How can a small protein hold a surface that offers both a strand's backbone, which needs hydrogen-bond partners, and nonpolar side chains, which need shelter from water? This site on the Ragulator complex protein LAMTOR3 homolog from Neoptera presents both. An 87-residue minibinder pairs its first strand with the target's strand and lays neighbouring side chains against a helix and loop. Every structure here, and every gain, loss or tie, is computed rather than measured.

Target sequence: MVDDLRKYLNHLLEKVNGLHCILITDRDGVPLVRAVTERAPPLALRPNFISTFGMATDQASKLGLGRNKTIISMYSSYQVVQMSKLPLVITFIGSDNCNTGHILSLESQIEPFLKDLEVVVADAP

Starting binder: NTLEKLIFLFSSGSKIIINIKTDKDVDELDDGEVVIEASLINNFGEKIKVEAKKIFVSEPKFEVKDKGPDEFELIIGKFKIEIKIVN

Here is the predicted structure of the unmutated complex.
Amino acid sequence: MVDDLRKYLNHLLEKVNGLHCILITDRDGVPLVRAVTERAPPLALRPNFISTFGMATDQASKLGLGRNKTIISMYSSYQVVQMSKLPLVITFIGSDNCNTGHILSLESQIEPFLKDLEVVVADAP
Amino acid sequence: NTLEKLIFLFSSGSKIIINIKTDKDVDELDDGEVVIEASLINNFGEKIKVEAKKIFVSEPKFEVKDKGPDEFELIIGKFKIEIKIVN
């Protein structure tokens, strides 16, 4: 189940040029599933960097523009795309040349696997 | 490696785009080392004119504060950006 998702995420890393990392975490940034290549930038994997999304998206959702679903952070040599699939967060890390639209399209491909993970995070009653 | 752009995508279809021009990490910047430009694209795809102010803050963080229907502030690292929709 989790192992199947990890294998699928590794497949996506091979399929999408320039994609280095896919993380699935809880809202606090605690990792549940990790797929990483050797090309992933070490700074982008820092827990403090990953964990700020939950606070940022919660605050952005207060702006009267609807719920903040995605934050894209573009750096000079890499990009980070973080998606709210609460209670889960998907984080993608790719090169600056990675196609951002392609990354965004991965949401629908990953979403079917998240239901089983949501049960684990909810710590079933 | 420097942050150059932030894009916020909303369920309404609206976006906020922030372009940042600097040669340092936003957590390490001093006042006067960054150029920031912000835009709002509404849920109809129209670019809404906004004003953005840069204000230096001493402790780096990432925070958004709602200041009313036409105004919010965004803190990125050591910068506070106050965004106001211009009629």
């Amino acid at each position: 189940m989790v192992d199947d998702l990890r294998k699928y995420l590794n497949h996506l890393l091979e399929k999408v040029n320039g994609l280095h990392c896919i993380l699935i975490t809880d809202r606090d940034g605690v990792p549940l599933v990790r797929a990483v290549t050797e090309r992933a930038p070490p700074l982008a994997l820092r827990p403090n960097f990953i964990s700020t999304f939950g606070m940022a998206t919660d605050q952005a959702s207060k702006l009267g523009l609807g719920r903040n679903k995605t934050i894209i952070s573009m750096y000079s040599s890499y990009q980070v795309v973080q998606m709210s699939k609460l209670p889960l967060v998907i984080t993608f890390i790719g090169s600056d040349n990675c196609n951002t639209g392609h990354i965004l399209s991965l949401e629908s491909q990953i979403e079917p696997f998240l239901k089983d993970l949501e049960v684990v995070v909810a710590d079933a009653p | 490696n420097t942050l150059e752009k932030l894009i916020f995508l909303f369920s309404s279809g609206s976006k906020i785009i922030i372009n940042i021009k600097t040669d340092k990490d936003v957590d390490e910047l001093d006042d006067g080392e960054v150029v920031i430009e912000a835009s709002l694209i509404n849920n109809f795809g129209e670019k809404i004119k906004v004003e953005a102010k840069k204000i230096f803050v001493s402790e780096p963080k990432f925070e958004v504060k709602d200041k009313g229907p036409d105004e919010f502030e965004l803190i990125i690292g050591k910068f506070k950006i106050e965004i106001k929709i211009v009629n």

## Variant 1

Q: In the binder's first two strands, F8 touches target A60 and I71, F10 touches target A60, L65 and N68, and S14 meets target L65. Would F8M+F10S+S14N help or hurt?

A: Hurt, badly, in the prediction. M8 trades target I71 for L63, while S10 and N14 hydrogen-bond to target L65's backbone. Losing two aromatic rings probably outweighs those bonds, though no mutation is isolated.

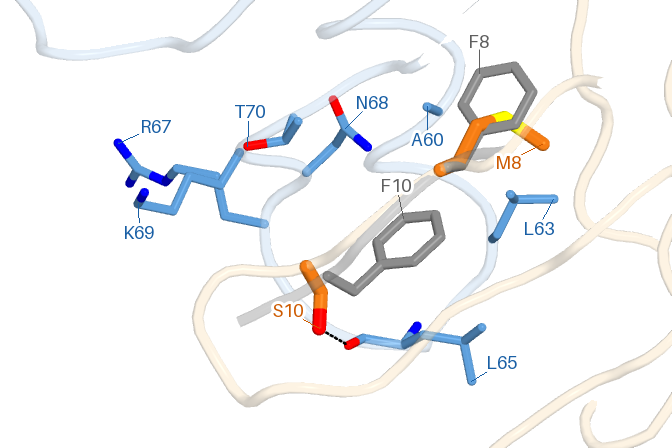
F10S and F8M (old side chains gray, new orange) with target A60, L63, L65 and R67 to T70 (blue). These views use one predicted model apiece and draw its polar contacts as dashes; a bond that most other predictions lack is treated as absent in the text.

## Variant 2

Q: Binder E4 pairs with target M74's backbone and touches Y75 and S76; binder F62, in strand 5, touches target A56. Would E4R+F10W+F62W bind less well than the start?

A: No, about as well, as modelled. W10 adds hydrogen bonds to the target backbone at A60 and G66, but R4 loses target Y75 and W62 only grazes the surface. These changes may cancel.

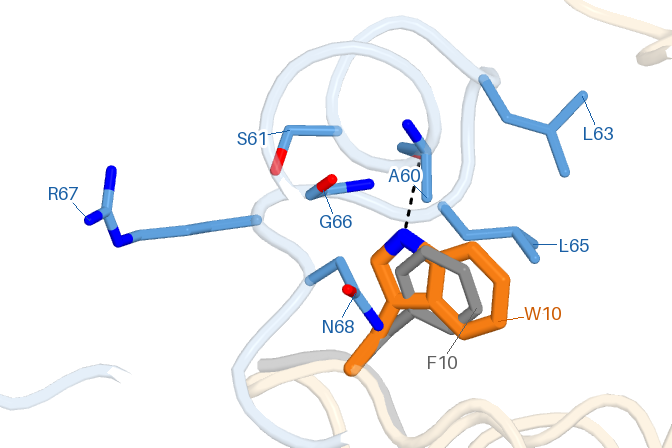
F10W with target A60, L63, L65, G66 and N68.

## Variant 3

Q: Does F10V alone, removing the ring beside target A60, L65 and N68, undermine the interface?

A: Yes, predicted binding weakens. V10 touches target L65, R67 and N68 but misses A60, suggesting that valine is too short.

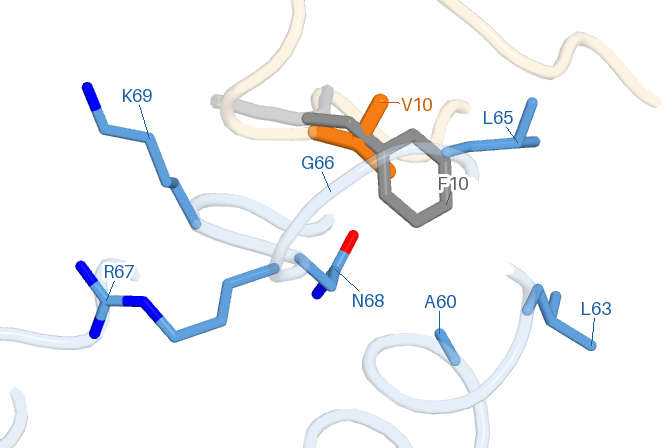
F10V with target A60, L65, R67 and N68.

## Variant 4

Q: What's the verdict on F8E, which replaces the ring against target A60 and I71?

A: Very unfavorable: much weaker predicted binding. E8 makes no lasting contact and the binder sits differently, probably because burying a carboxylate against nonpolar residues is costly.

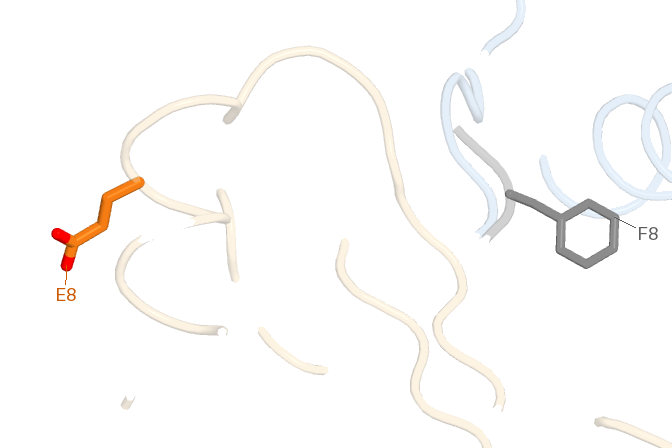
F8E, with the old binder laid onto the new pose and no target residue close enough to draw.

## Variant 5

Q: Binder loop residue S12 hydrogen-bonds to target L65's backbone. Is binding up, down or flat after S12N?

A: Flat, by computation. N12 keeps the bond and also rests against that leucine, so either small polar residue seems adequate.

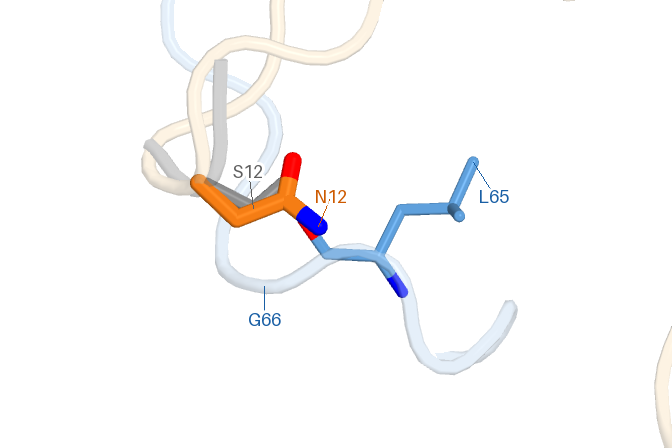
S12N with target L65 and G66.

## Variant 6

Q: Binder N1 hydrogen-bonds to target S76 and S77, K5 pairs with target M74, and F62 touches target A56. Does N1S+K5L+F62A gain or lose affinity?

A: Neither; predicted affinity is conserved. S1 and L5 preserve the old contacts. A62 loses touch, but binder F72 reaches target Q59 and A60, perhaps compensating.

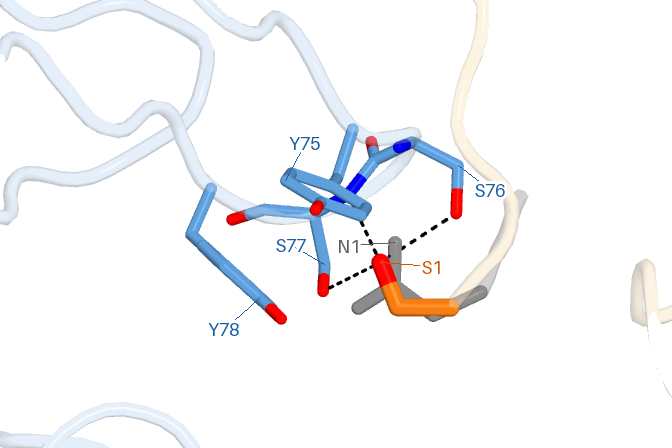
N1S with target Y75, S76, S77 and Y78.

## Variant 7

Q: Would F8D, putting aspartate in place of the ring against target A60 and I71, help or hurt?

A: Hurt, with a large predicted loss. As with glutamate, steady contact disappears and the pose changes. This patch apparently rejects an acid of either length.

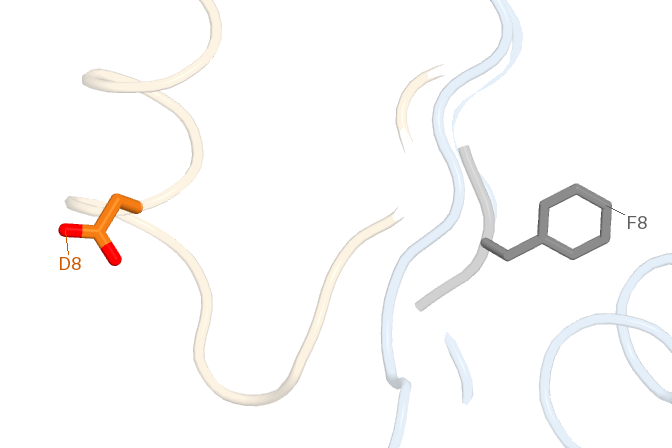
F8D, with the old binder laid onto the new pose and no target residue close enough to draw.

## Variant 8

Q: Binder I7, in strand 1, shares backbone hydrogen bonding with target I72 and leans against it. Would I7K bind less well?

A: No, it is expected to bind about as well. K7 retains both interactions, its hydrocarbon stem plausibly standing in for isoleucine.

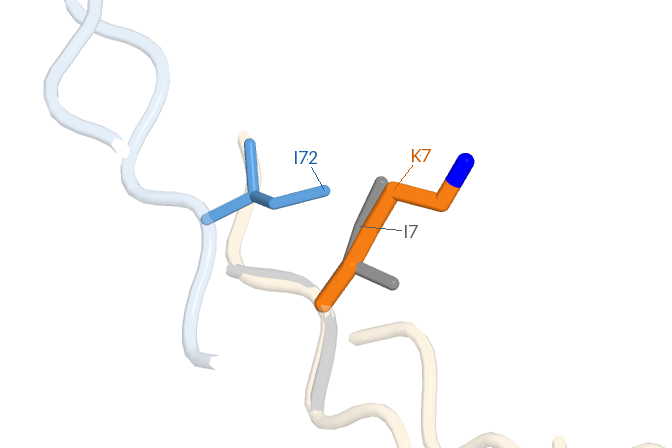
I7K with target I72.

## Variant 9

Q: Binder T2 hydrogen-bonds through its backbone to target S76, while F10 and strand 2's I16 both touch target L65. Does T2M+F10I+I16Q undermine this arrangement?

A: Yes, severely, in the prediction. The binder cannot be placed reliably, so contacts offer no explanation. Reduced nonpolar cover for target L65 is one possibility.

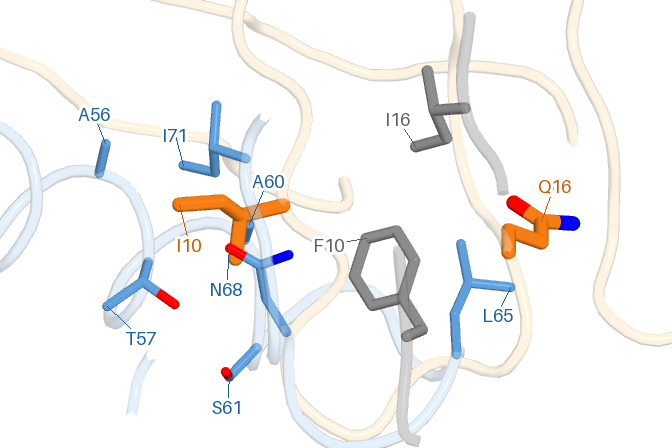
F10I and I16Q, laid onto the earlier design's pose, with target A60, L65, N68 and I71.

## Variant 10

Q: L3, in the binder's opening loop, touches target S73 and Y75. What's the verdict on L3V?

A: Unfavorable: weaker predicted binding, leaving the start as the best design so far. V3 loses target S73, and binder N1 and T2 lose hydrogen bonds to target S76. Leucine's reach may position the whole loop.

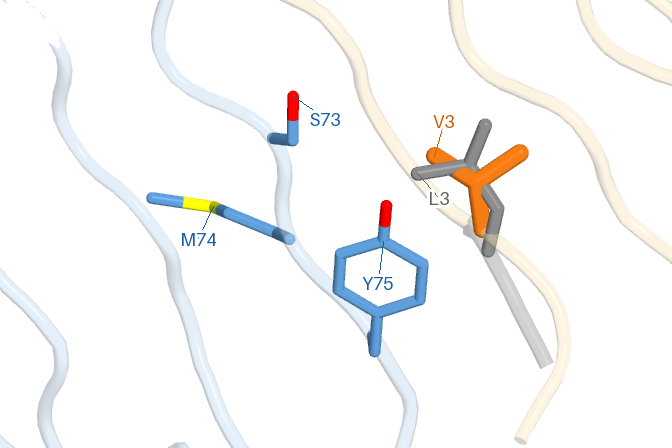
L3V with target S73, M74 and Y75.

## Variant 11

Q: Binder loop residue S11 hydrogen-bonds to target R67's backbone and touches K69. Up, down or flat after S11D?

A: Predicted binding is up, and S11D is carried forward. D11 keeps those interactions and also rests against target R67. Negative charge probably suits the two basic neighbours, although no salt bridge appears. Elsewhere, binder F62 shifts from target A56 to F49.

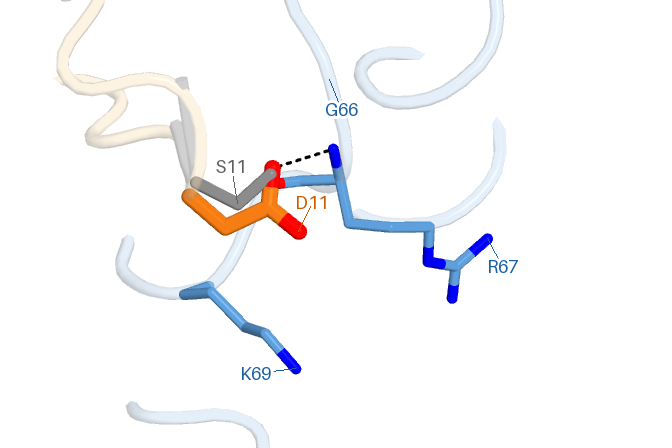
S11D with target G66, R67 and K69.

## Variant 12

Q: Binder F62 now lies against target helix residues N48, F49 and T52. Does F62Y gain or lose affinity?

A: It gains predicted affinity and is kept. Y62 touches the same residues, so the contacts leave the gain unexplained. Its hydroxyl may suit this partly polar surface.

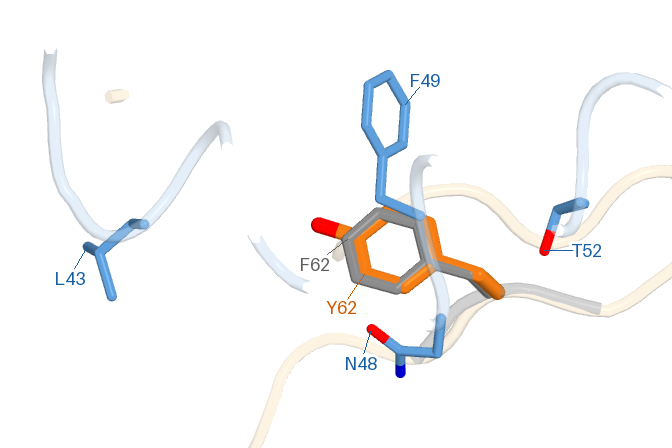
F62Y with target L43, N48, F49 and T52.

## Variant 13

Q: Binder E4 pairs with target M74, touches Y75 and S76, and now hydrogen-bonds to S76. Would E4K help or hurt?

A: Hurt, as modelled. K4 keeps the backbone pairing but loses the target Y75 contact and S76 hydrogen bond, which may explain the decline.

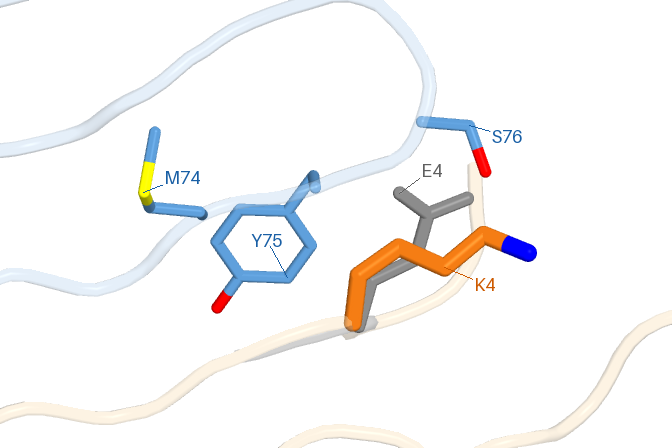
E4K with target M74, Y75 and S76.

## Variant 14

Q: Binder E4 spans target M74 to S76, D66 in strand 5 forms a salt bridge with target K62, and L74 in strand 6 grazes target T52. Would E4D+D66E+L74K bind less well than the best design so far?

A: Yes, far less well, by prediction. D4 retains only backbone pairing, E66 loses the bridge, and K74 merely skims the helix. Binder Y62 also loses its helix contacts. Side-chain length may matter as well as charge, but the blame cannot be apportioned.

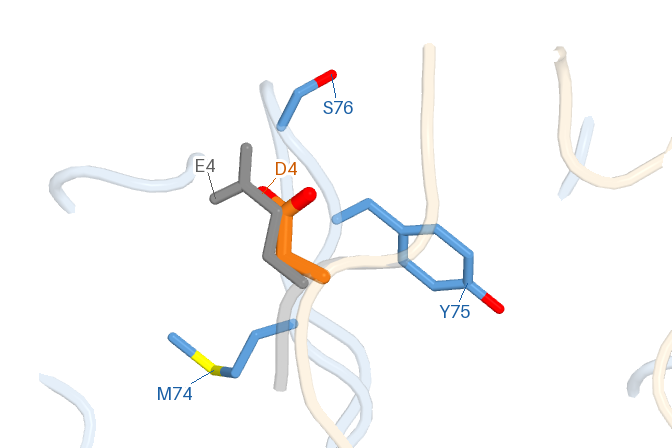
E4D with target M74, Y75 and S76.

## Variant 15

Q: Does Y62A, removing the ring against target N48, F49 and T52, undermine the best design so far?

A: Yes, predicted binding falls sharply. A62 only brushes target N48 and T52. Alanine is tolerated in variant 6, so the ring's value probably depends on its newer seat or on the accompanying mutations.

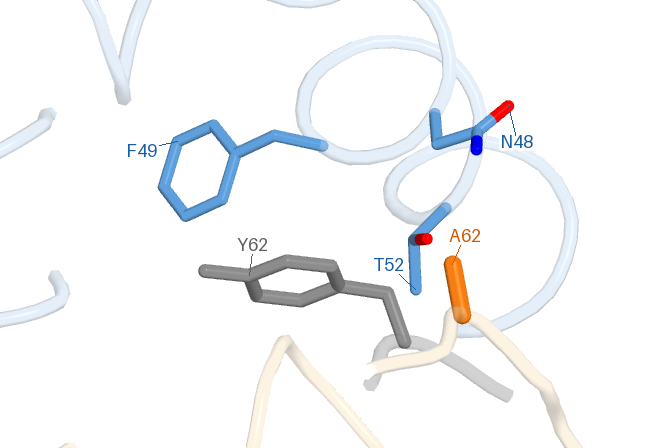
Y62A with target N48, F49 and T52.

## Variant 16

Q: Binder K5 pairs with target M74 and rests against it. What's the verdict on K5L alone?

A: Unfavorable: weaker computed binding. L5 keeps both interactions, while binder L9 loses target L104. The cause is unclear, and variant 6 tolerates this mutation in another setting.

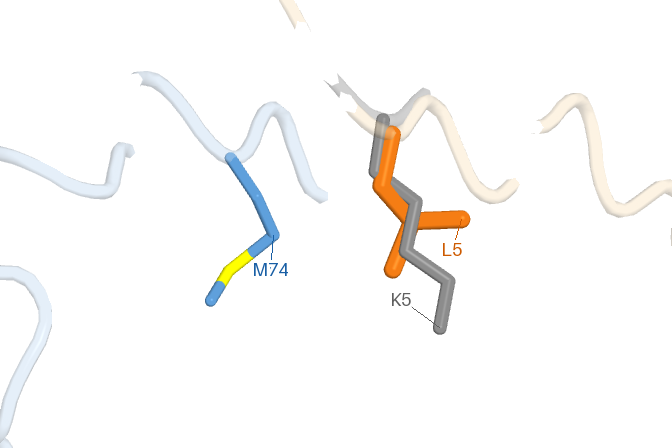
K5L with target M74.

## Variant 17

Q: Binder N1 contacts target S76 to Y78, E4 contacts target M74 to S76, and loop residue D30 has no lasting target contact. Up, down or flat after N1S+E4K+D30K?

A: Up, in the prediction, and all three are kept. S1 adds a hydrogen bond to target S76, K4 loses one along with its target Y75 contact, and K30 stays unengaged. Since E4K alone hurts, its companions presumably compensate, but neither can be credited individually.

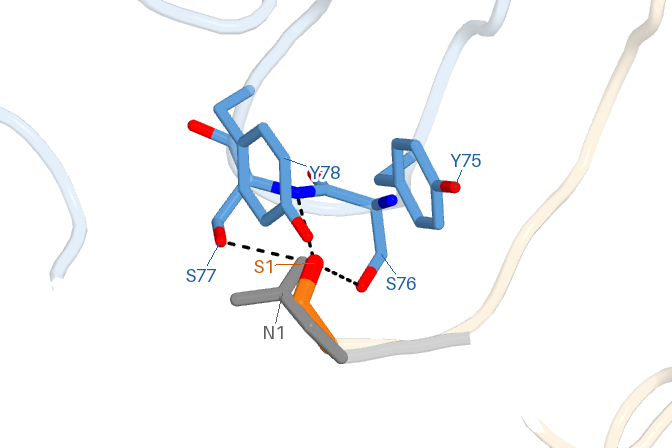
N1S with target Y75, S76, S77 and Y78.

## Variant 18

Q: Binder S1 bonds to target S76 and S77, K5 pairs with target M74, and F10 touches target A60, L65, R67 and N68. Does S1N+K5I+F10M gain or lose affinity?

A: It loses a great deal of predicted affinity. N1 and I5 preserve their predecessors' contacts, but M10 misses target R67 and binder I7 no longer rests against target I72. Losing the ring is a plausible cause, though not isolated here.

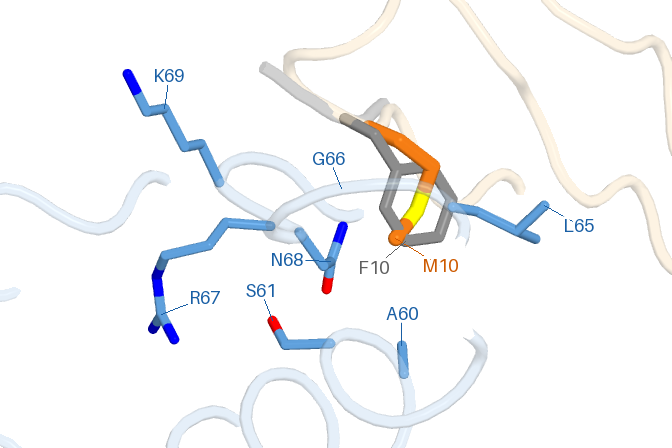
F10M with target A60, L65, R67 and N68.

## What this target wants

The best design overall is variant 17, carrying N1S+E4K+S11D+D30K+F62Y. It is predicted to bind far better than the start, with a confidently modelled interface.

Final binder: STLKKLIFLFDSGSKIIINIKTDKDVDELKDGEVVIEASLINNFGEKIKVEAKKIFVSEPKYEVKDKGPDEFELIIGKFKIEIKIVN

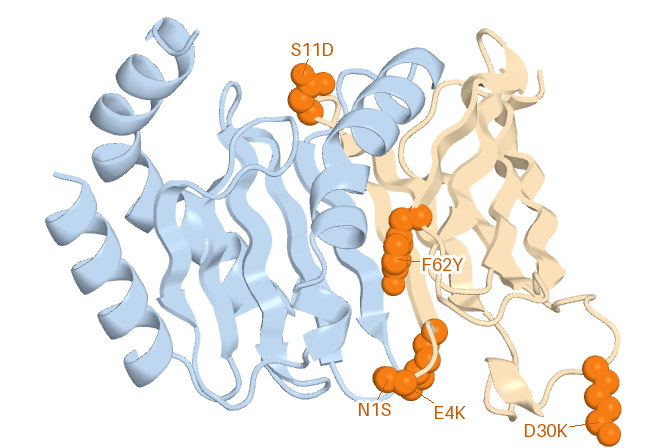
The final complex, with the target pale blue, the binder pale orange and side chains that differ from the start as orange spheres.

The predictions favor a binder strand paired along target R67 to S76, with phenylalanine at binder position 8 against target A60 and I71 and a large aromatic at position 10 beside target L65. They also favor leucine at binder position 3, aspartate at 11 near the target's basic residues, and tyrosine at 62 against the helix. Binder K5 is worth retaining, as is probably D66 with its salt bridge. Binder S1, K4 and K30 are supported only as a set, while positions 7 and 12 tolerate lysine and asparagine respectively.

The predictions argue against acids at binder position 8, valine at 3, nonaromatic replacements at 10, and removing the ring at 62 once it rests against target N48 and F49.